# Mutating a minibinder against head decoration protein

A loop phenylalanine of the target, head decoration protein, lay against the third helix of a 63-residue minibinder. Nearby, a largely nonpolar surface that included the target's N-terminal strand met the binder's fourth helix and the loop leading into it. All structures and binding effects described here came from computation, not experiment.

Target sequence: MFIPIKSTDGAMTPFEYIEAAAGTYQVGQLLNVTDGKLAAIAADQATTPPYVCMQSGTVAAGELLAVTRVQGKYTFETELAAAAAAVKVGTKIQVASGGLKAKYVTGASDAAVPGTFEVVSLEGTAAGSMIRGRFV

Starting binder: QREKDLARLAARVLGISEEVALRAVRKGGLIKVAEPIFARVLNSDPEFTREVYKEVDRIWMSQ

Predicted starting complex, target first:
Amino acid sequence: MFIPIKSTDGAMTPFEYIEAAAGTYQVGQLLNVTDGKLAAIAADQATTPPYVCMQSGTVAAGELLAVTRVQGKYTFETELAAAAAAVKVGTKIQVASGGLKAKYVTGASDAAVPGTFEVVSLEGTAAGSMIRGRFV
Amino acid sequence: QREKDLARLAARVLGISEEVALRAVRKGGLIKVAEPIFARVLNSDPEFTREVYKEVDRIWMSQ
């Protein structure tokens, strides 16, 4: 999960209650808006997701999900989805499919495909390592 | 059960009695009590913040 551990203004952005596609959601899950509804992130994503889920549970069609806006003021703590020896402080990485972990994505010739999640600290580079970052 | 577990967490995090917390959960629902919990742990000890988020997730996902 992407856990907001710090905010530069000391405040949590007020929660918004937005219609979500029917499904199960987890606190700390990053979400997109698709067809006017909150939805799970379906693929590795280079762009900043607009919302983070602030509740866990199953929502039915037409129900609202409690979220807050993803903002650059937050430092998030999360896990690496896959091993990435190249990740350092300052590396900009993606949100992994599912929206619960961060991922160093590569393309042709192992070239980095950057995201908007900038690493500010890390405990390691193995899969599951705890990292901290900000969306830039 | 989820109400009681969240009330216990709220009492621990917010420094209020479990009875007060339980009334708040029953009146406003789980999310309305979780919101001040998340606000309190922001900019605190990161290990404690992680523990609280994992506990809230566990409570909400329990049967």

Each mutant was made from, and compared with, the best binder so far, called the parent. Mutated residues always belong to the binder.

## Leu42 to Gly and Tyr53 to Phe

Leu42, in the loop, lay against target Pro4, Lys6, Ser7, Ala11 and Met12, while Tyr53, on helix 4, covered target Ile3, Pro4, Val27 and Met54. Predicted affinity fell sharply. No reliable complex emerged, so the loss could not be traced to particular contacts.

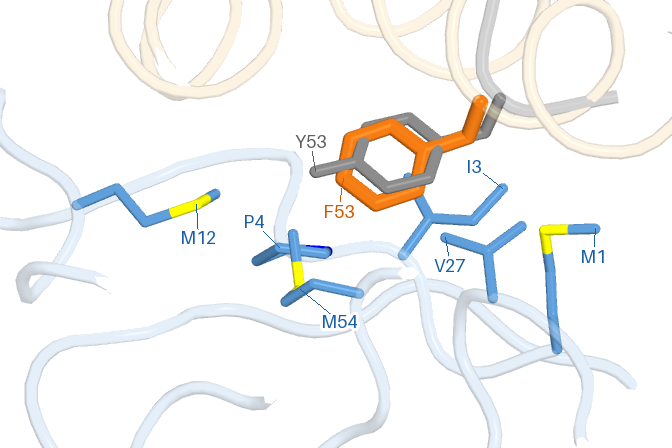
Tyr53 to Phe, with the old side chain gray, the new one orange, and target residues including Ile3, Pro4, Val27 and Met54 blue. Only one of the repeated predictions is pictured each time, with dashes for its possible hydrogen bonds; the discussion ignores those that don't recur across predictions.

## Glu35 to Gln and Asn43 to Asp

Glu35 rested on target Phe15. Asn43 touched target Lys6 and hydrogen bonded to the backbones of Ile5 and Ser7. Predicted affinity was about unchanged, and the parent stayed. Gln35 still met Phe15, and Asp43 kept the hydrogen bonds without the Lys6 contact, which may explain the tolerance.

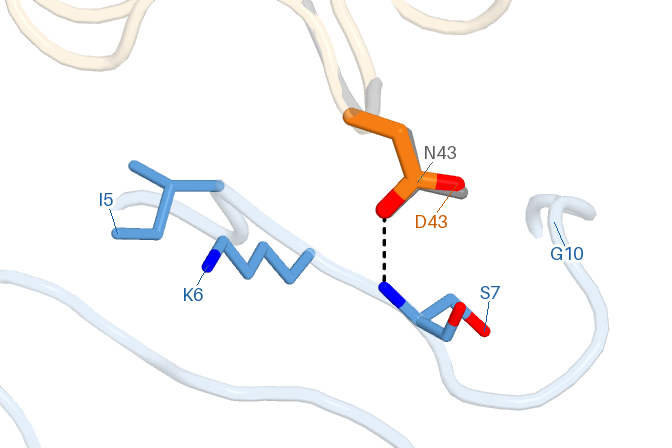
Asn43 to Asp beside target Ile5, Lys6 and Ser7.

## Ile31 to Gln and Tyr53 to Arg

Ile31, on helix 3, contacted target Phe15, Tyr17 and Ala66, and Tyr53 covered the nonpolar patch around target Val27. The pair was expected to reduce affinity greatly. The binder could not be placed with confidence, plausibly because polar groups now faced hydrophobic surfaces.

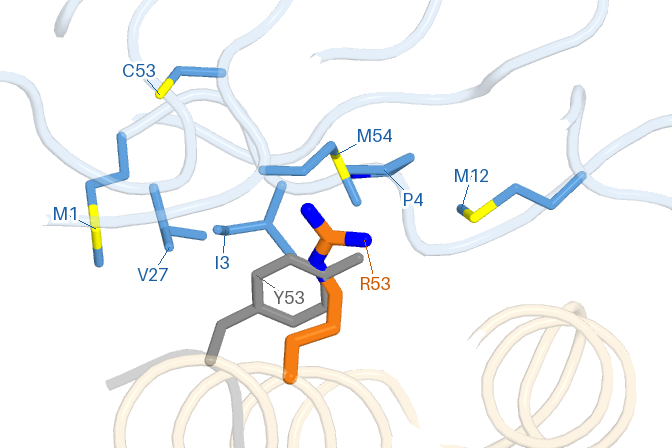
Tyr53 to Arg among target Ile3, Pro4, Val27 and Met54.

## Tyr53 to Phe

This mutation removed only the hydroxyl from the ring lying on target Ile3, Pro4, Val27 and Met54. Predicted affinity fell. Phe53 kept those partners, but binder Asp57 lost a hydrogen bond to target Gln26; the contacts did not clearly explain the hydroxyl's value. The fall was milder than in the first mutant, suggesting that Gly42 had added to the damage there.

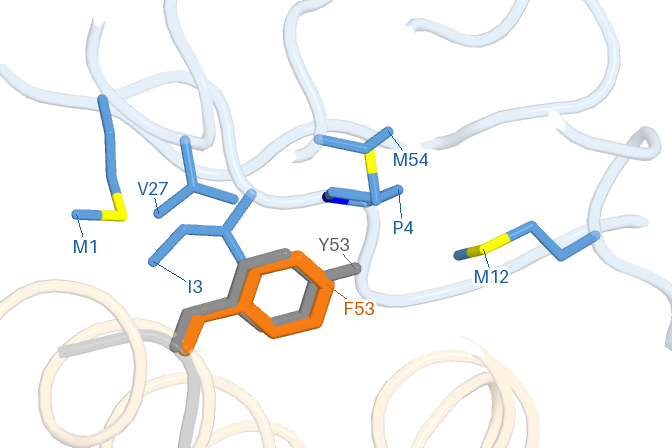
Tyr53 to Phe with target Ile3, Pro4, Val27 and Met54.

## Tyr53 to Arg

Arginine replaced the ring between target Ile3 and Met54, this time with Ile31 intact. Predicted affinity fell steeply, and no dependable binding arrangement was found. This mutation was thus sufficient to disrupt the modelled interface, probably because a flexible, charged chain substituted poorly for an aromatic face.

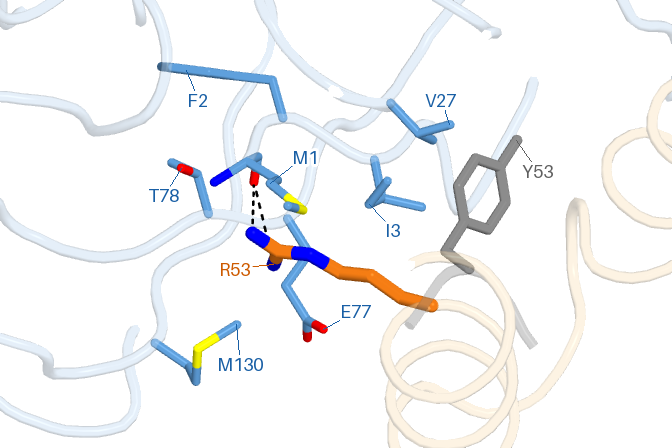
Tyr53 to Arg with target Met1, Ile3, Val27 and Glu77.

## Leu42 to Val

Valine shortened the side chain that spanned target Pro4, Lys6, Ser7, Ala11 and Met12. Predicted affinity held roughly steady, and the parent kept leucine. Val42 retained every partner except Pro4, so a smaller branched hydrocarbon appeared adequate.

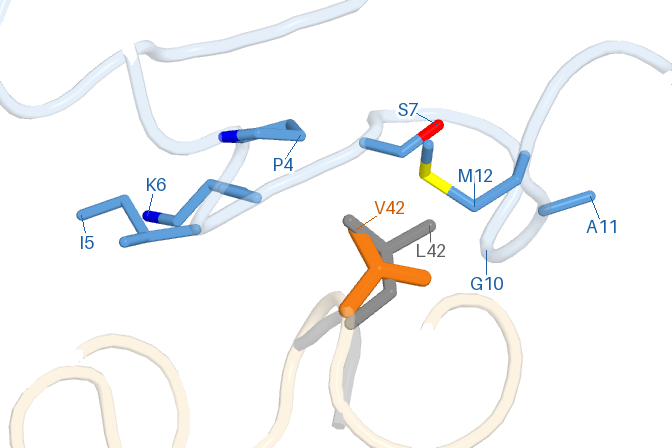
Leu42 to Val near target Pro4, Lys6, Ser7, Ala11 and Met12.

## Met61 to Lys

Met61, near the end of helix 4, leaned on target Ser56. Lysine was expected to enhance affinity, and this mutant became the parent. Lys61 kept that contact and hydrogen bonded to target Gln26, which binder Asp57 released, while binder Trp60 gained a bond to the target's Ser56 backbone. A long chain ending in an amine probably suited this polar edge better than methionine did.

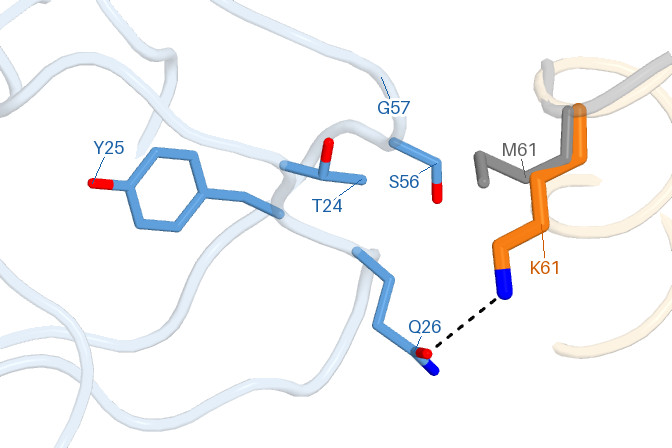
Met61 to Lys beside target Gln26 and Ser56.

## Tyr53 to Gln

A neutral amide replaced the ring on target Ile3, Pro4, Val27 and Met54. A large fall in predicted affinity followed, leaving the binder's position uncertain. Since glutamine carries no charge, losing the broad aromatic surface seemed to be harmful in itself.

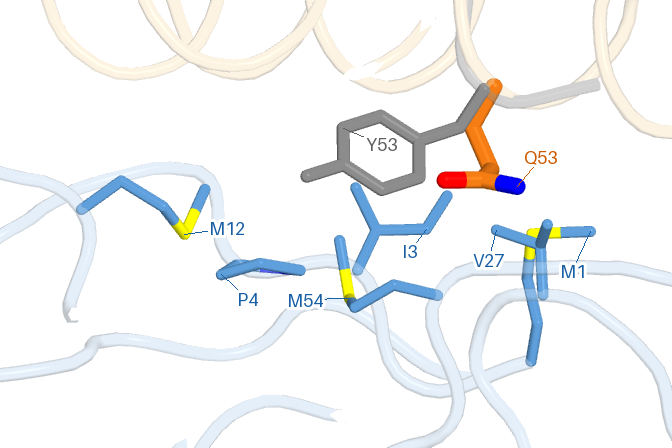
Tyr53 to Gln, overlaid on the parent's pose, with target Ile3, Pro4, Val27 and Met54.

## Phe38 to Ile and Tyr53 to Val

Phe38, on helix 3, touched target Phe15 and shared target Val27 and Met54 with Tyr53. Replacing both rings was expected to reduce affinity severely. Ile38 reached target Met12 and Phe15, and Val53 only target Ile3. Neither met Val27 or Met54, suggesting that hydrophobic side chains also needed sufficient reach here.

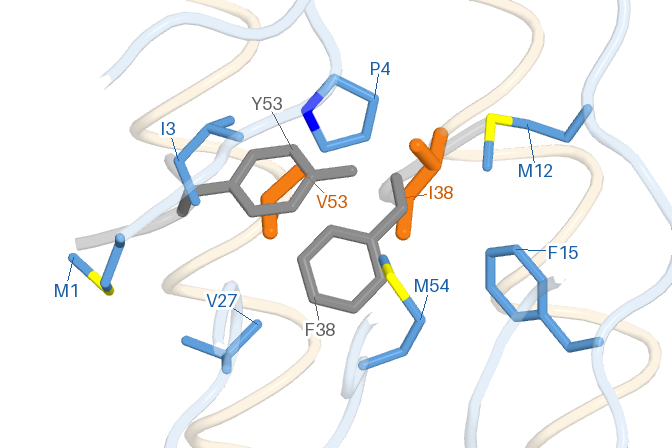
Phe38 to Ile and Tyr53 to Val around target Ile3, Phe15, Val27 and Met54.

## Leu42 to Gln and Arg50 to Leu

Leu42 sat between target Pro4 and Met12. Arg50, on helix 4, touched target Ile3 and Met130 and formed a salt bridge with Glu77, close to the target's like-charged Arg132. Predicted affinity fell far below the parent's. Gln42 kept only target Lys6 and Ser7, and Leu50 only Ile3. Lost nonpolar packing and the missing salt bridge could both have contributed.

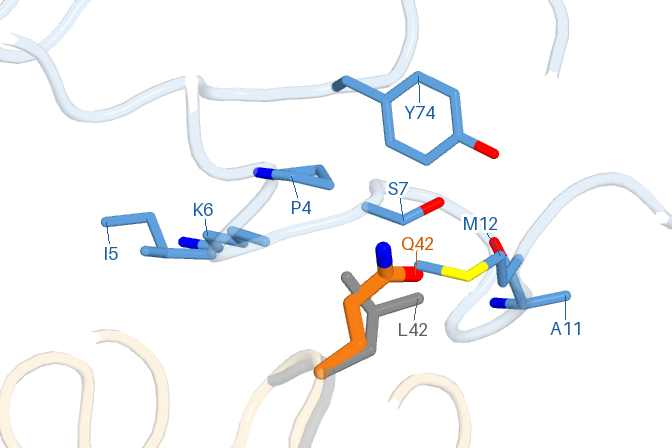
Leu42 to Gln near target Pro4, Lys6, Ser7 and Met12.

## Leu42 to Ser and Ser44 to Asn

Leu42 nestled against the target's N-terminal strand and the following loop, whereas Ser44 only grazed target Ile5. Together the mutations were expected to reduce affinity greatly. Both new side chains made only glancing contact, and binder Asn43 lost its backbone bond to target Ile5. Serine may have been too small and polar to keep the loop seated.

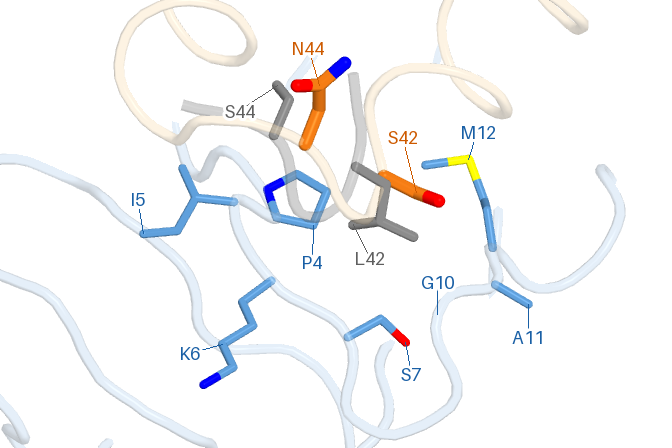
Leu42 to Ser and Ser44 to Asn along target Pro4, Ile5, Lys6 and Met12.

## Arg12 to Glu and Trp60 to Phe

Arg12, on helix 1, had no lasting target contact. Trp60 touched target Gln55 and Ser56 and bonded to the latter's backbone. Predicted affinity rose, and both mutations were carried forward. Phe60 gave up the bond but added target Val27, and binder Glu35 gained a hydrogen bond to the backbone of target Phe15. The smaller ring may have fitted better, although a charge effect from Glu12, still out of contact, could not be excluded.

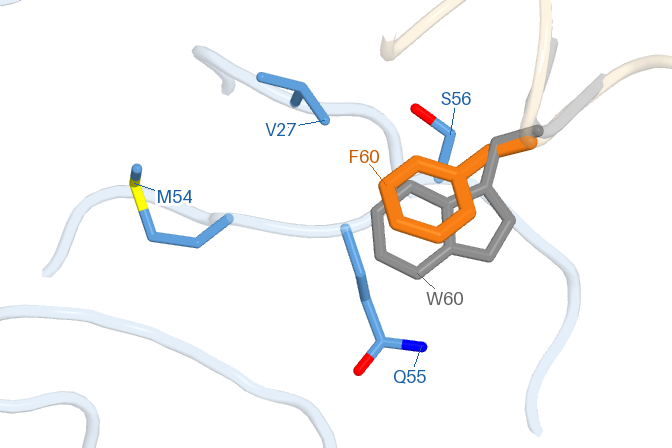
Trp60 to Phe with target Val27, Gln55 and Ser56.

## Glu35 to Asp and Asp57 to Asn

Glu35 bonded to the backbone of target Phe15, while Asp57 touched target Met1 and bonded to Ser56. This mutant was expected to reduce affinity. Asn57 kept its partners and added a bond to target Gln26, but Asp35 lost the backbone bond. Aspartate was perhaps too short, though removing the charge at position 57 might also have mattered.

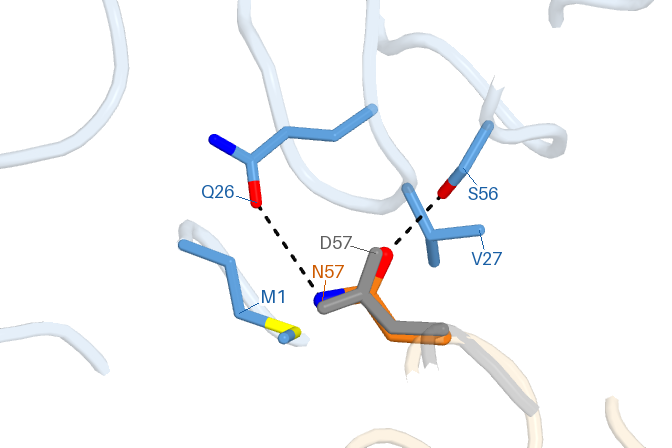
Asp57 to Asn beside target Met1, Gln26 and Ser56.

## Leu42 to Trp

An indole replaced the leucine lying on target Pro4, Lys6, Ser7, Ala11 and Met12. Predicted affinity fell heavily. Trp42 reached target Tyr74 and bonded to the Ala11 backbone but left Lys6 and Ser7, and binder Asn43 lost its backbone bond to target Ile5. The bulk likely pushed the loop off the strand.

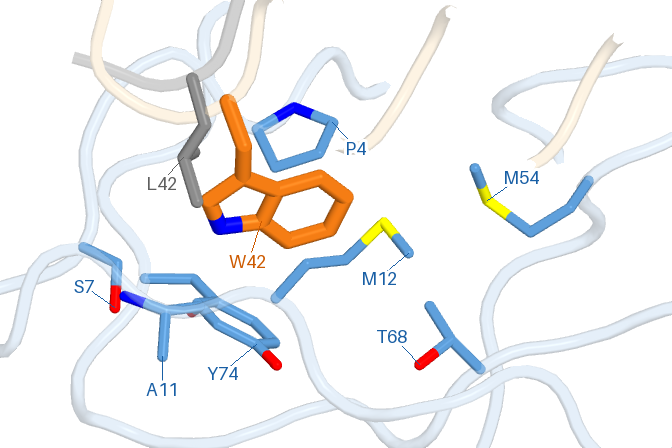
Leu42 to Trp among target Pro4, Ala11, Met12 and Tyr74.

## Leu42 to Tyr

The same leucine, bridging target Pro4 and Met12, became tyrosine. The fall in predicted affinity was large. Tyr42 touched target Ser7, Gly10 and Ala11 and bonded to the Ala11 backbone, but missed Pro4, Lys6 and Met12. A new hydrogen bond apparently could not replace a compact aliphatic fit.

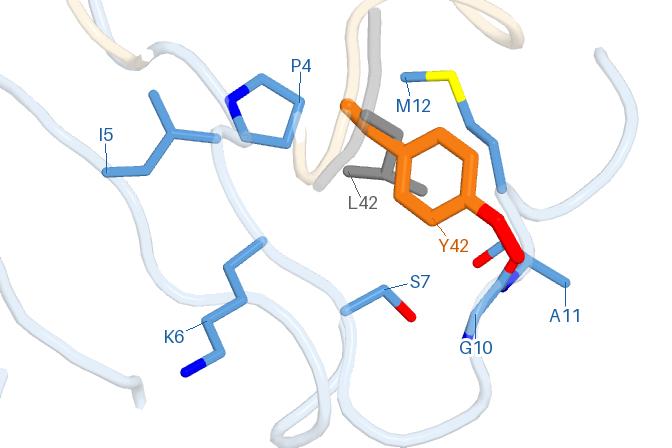
Leu42 to Tyr near target Ser7, Gly10, Ala11 and Met12.

## Ile31 to Val and Val52 to Ala

In this parent Ile31 met target Phe15, Tyr17, Gln55 and Ala66, while Val52, on helix 4, had no consistent target partner. Little change in affinity was predicted, and the mutant was not adopted. Val31 preserved the same contacts and Ala52 stayed out of the interface, consistent with a neutral result.

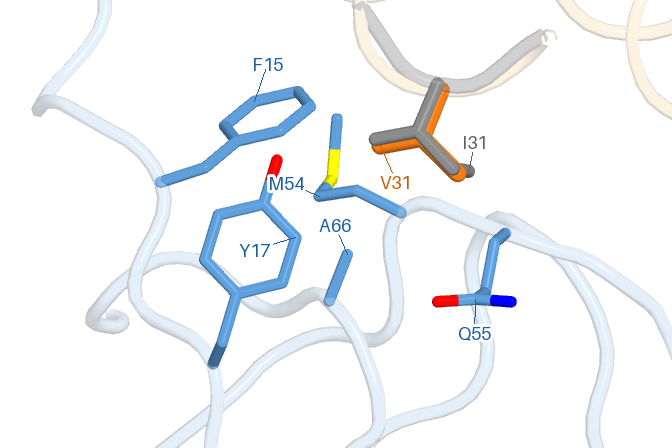
Ile31 to Val with target Phe15, Tyr17, Gln55 and Ala66.

## Pro46 to Gln and Thr49 to Phe

Early in helix 4, both residues rested on target Ile5, and Pro46 also met target Arg132. Predicted affinity fell markedly. Gln46 bonded to target Glu123 and Phe49 touched target Ile3, Ile5 and Glu77, while binder Arg50 lost Ile3 and binder Ile31 lost target Ala66. The larger side chains may have shifted the binder at the cost of existing packing.

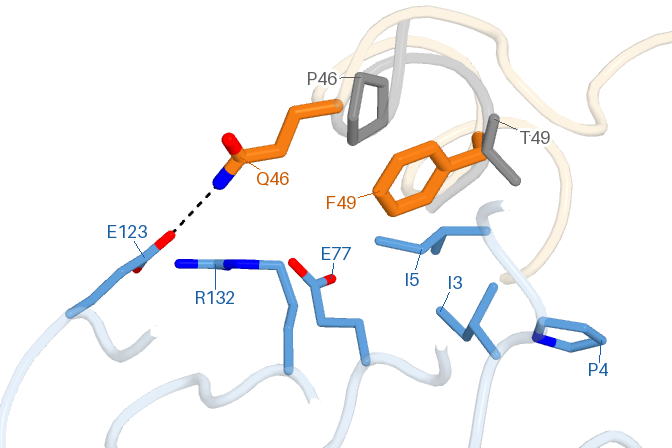
Pro46 to Gln and Thr49 to Phe near target Ile3, Ile5, Glu77 and Glu123.

## Gln1 to Ser and Ile31 to Val

Gln1, at the binder's N-terminus, made no stable target contact; Ile31 lay on target Phe15, Tyr17, Gln55 and Ala66. The combination was expected to enhance affinity and became the parent. Val31 kept those partners, Ser1 remained uninvolved, and binder Leu42 gained target Ile5. The contacts did not readily explain the rise, particularly as Val31 had been neutral alongside Ala52.

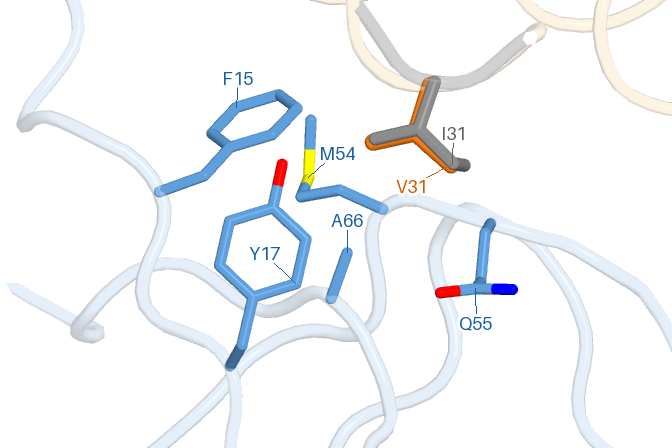
Ile31 to Val beside target Phe15, Tyr17, Gln55 and Ala66.

## Asn43 to Ala and Pro46 to Asp

Asn43 touched target Lys6 and bonded to the Ile5 and Ser7 backbones, and Pro46 met target Ile5 and Arg132. Predicted affinity fell. Asp46 formed salt bridges with target Lys6 and Arg132, but Ala43 disengaged and binder Leu42 lost target Pro4 and Ile5. The new charge pairs seemingly did not compensate for a loosened loop.

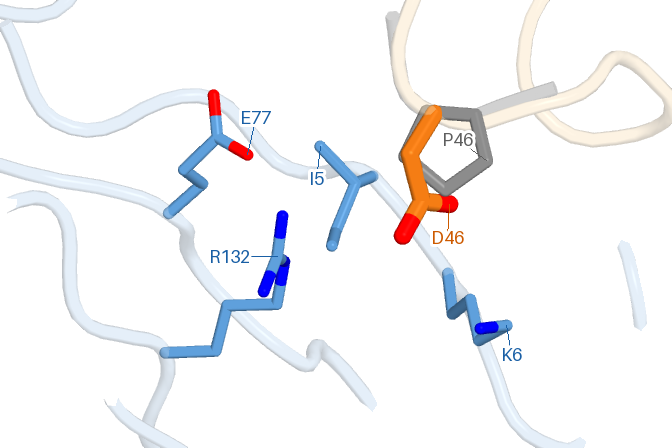
Pro46 to Asp with target Ile5, Lys6 and Arg132.

## The final design and what the predictions favored

The best design carried Gln1 to Ser, Arg12 to Glu, Ile31 to Val, Trp60 to Phe and Met61 to Lys. Its predicted affinity was far above the starting binder's, and its interface was modelled with confidence.

Final binder: SREKDLARLAAEVLGISEEVALRAVRKGGLVKVAEPIFARVLNSDPEFTREVYKEVDRIFKSQ

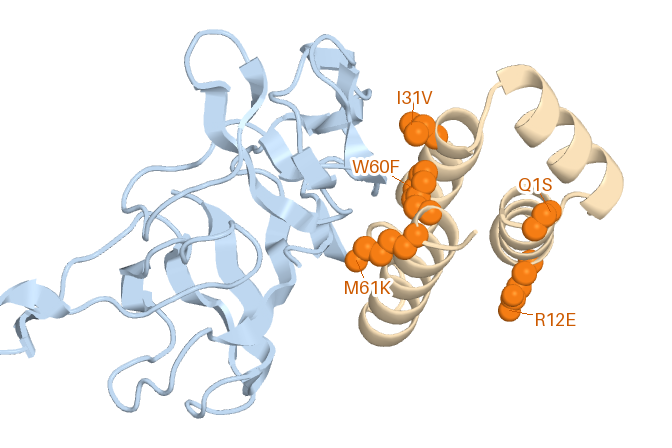
The final complex, with the target pale blue, the binder pale orange and side chains differing from the start as orange spheres.

The predictions favored a binder with aromatic cover over target Val27 and Met54, supplied by Tyr53 and probably Phe38. At binder position 53, even phenylalanine fell short of tyrosine, and arginine and glutamine were very costly. Position 42 did best with a compact aliphatic side chain, leucine or valine, beside an Asn43 or Asp43 hydrogen bonded to the target's N-terminal strand.

Around that core, the favored binder placed Val31 and a long, hydrogen-bonding Glu35 against target Phe15, and paired Arg50 with target Glu77. Its Asp57, Phe60 and Lys61 lined the edge around target Ser56, though of these outer positions only 61 was tested alone. The predictions argued against large rings at position 42 and, less directly, against glycine or polar residues there, added bulk at 46 and 49 together, and new polar contacts gained at the expense of the loop's hold on the target strand.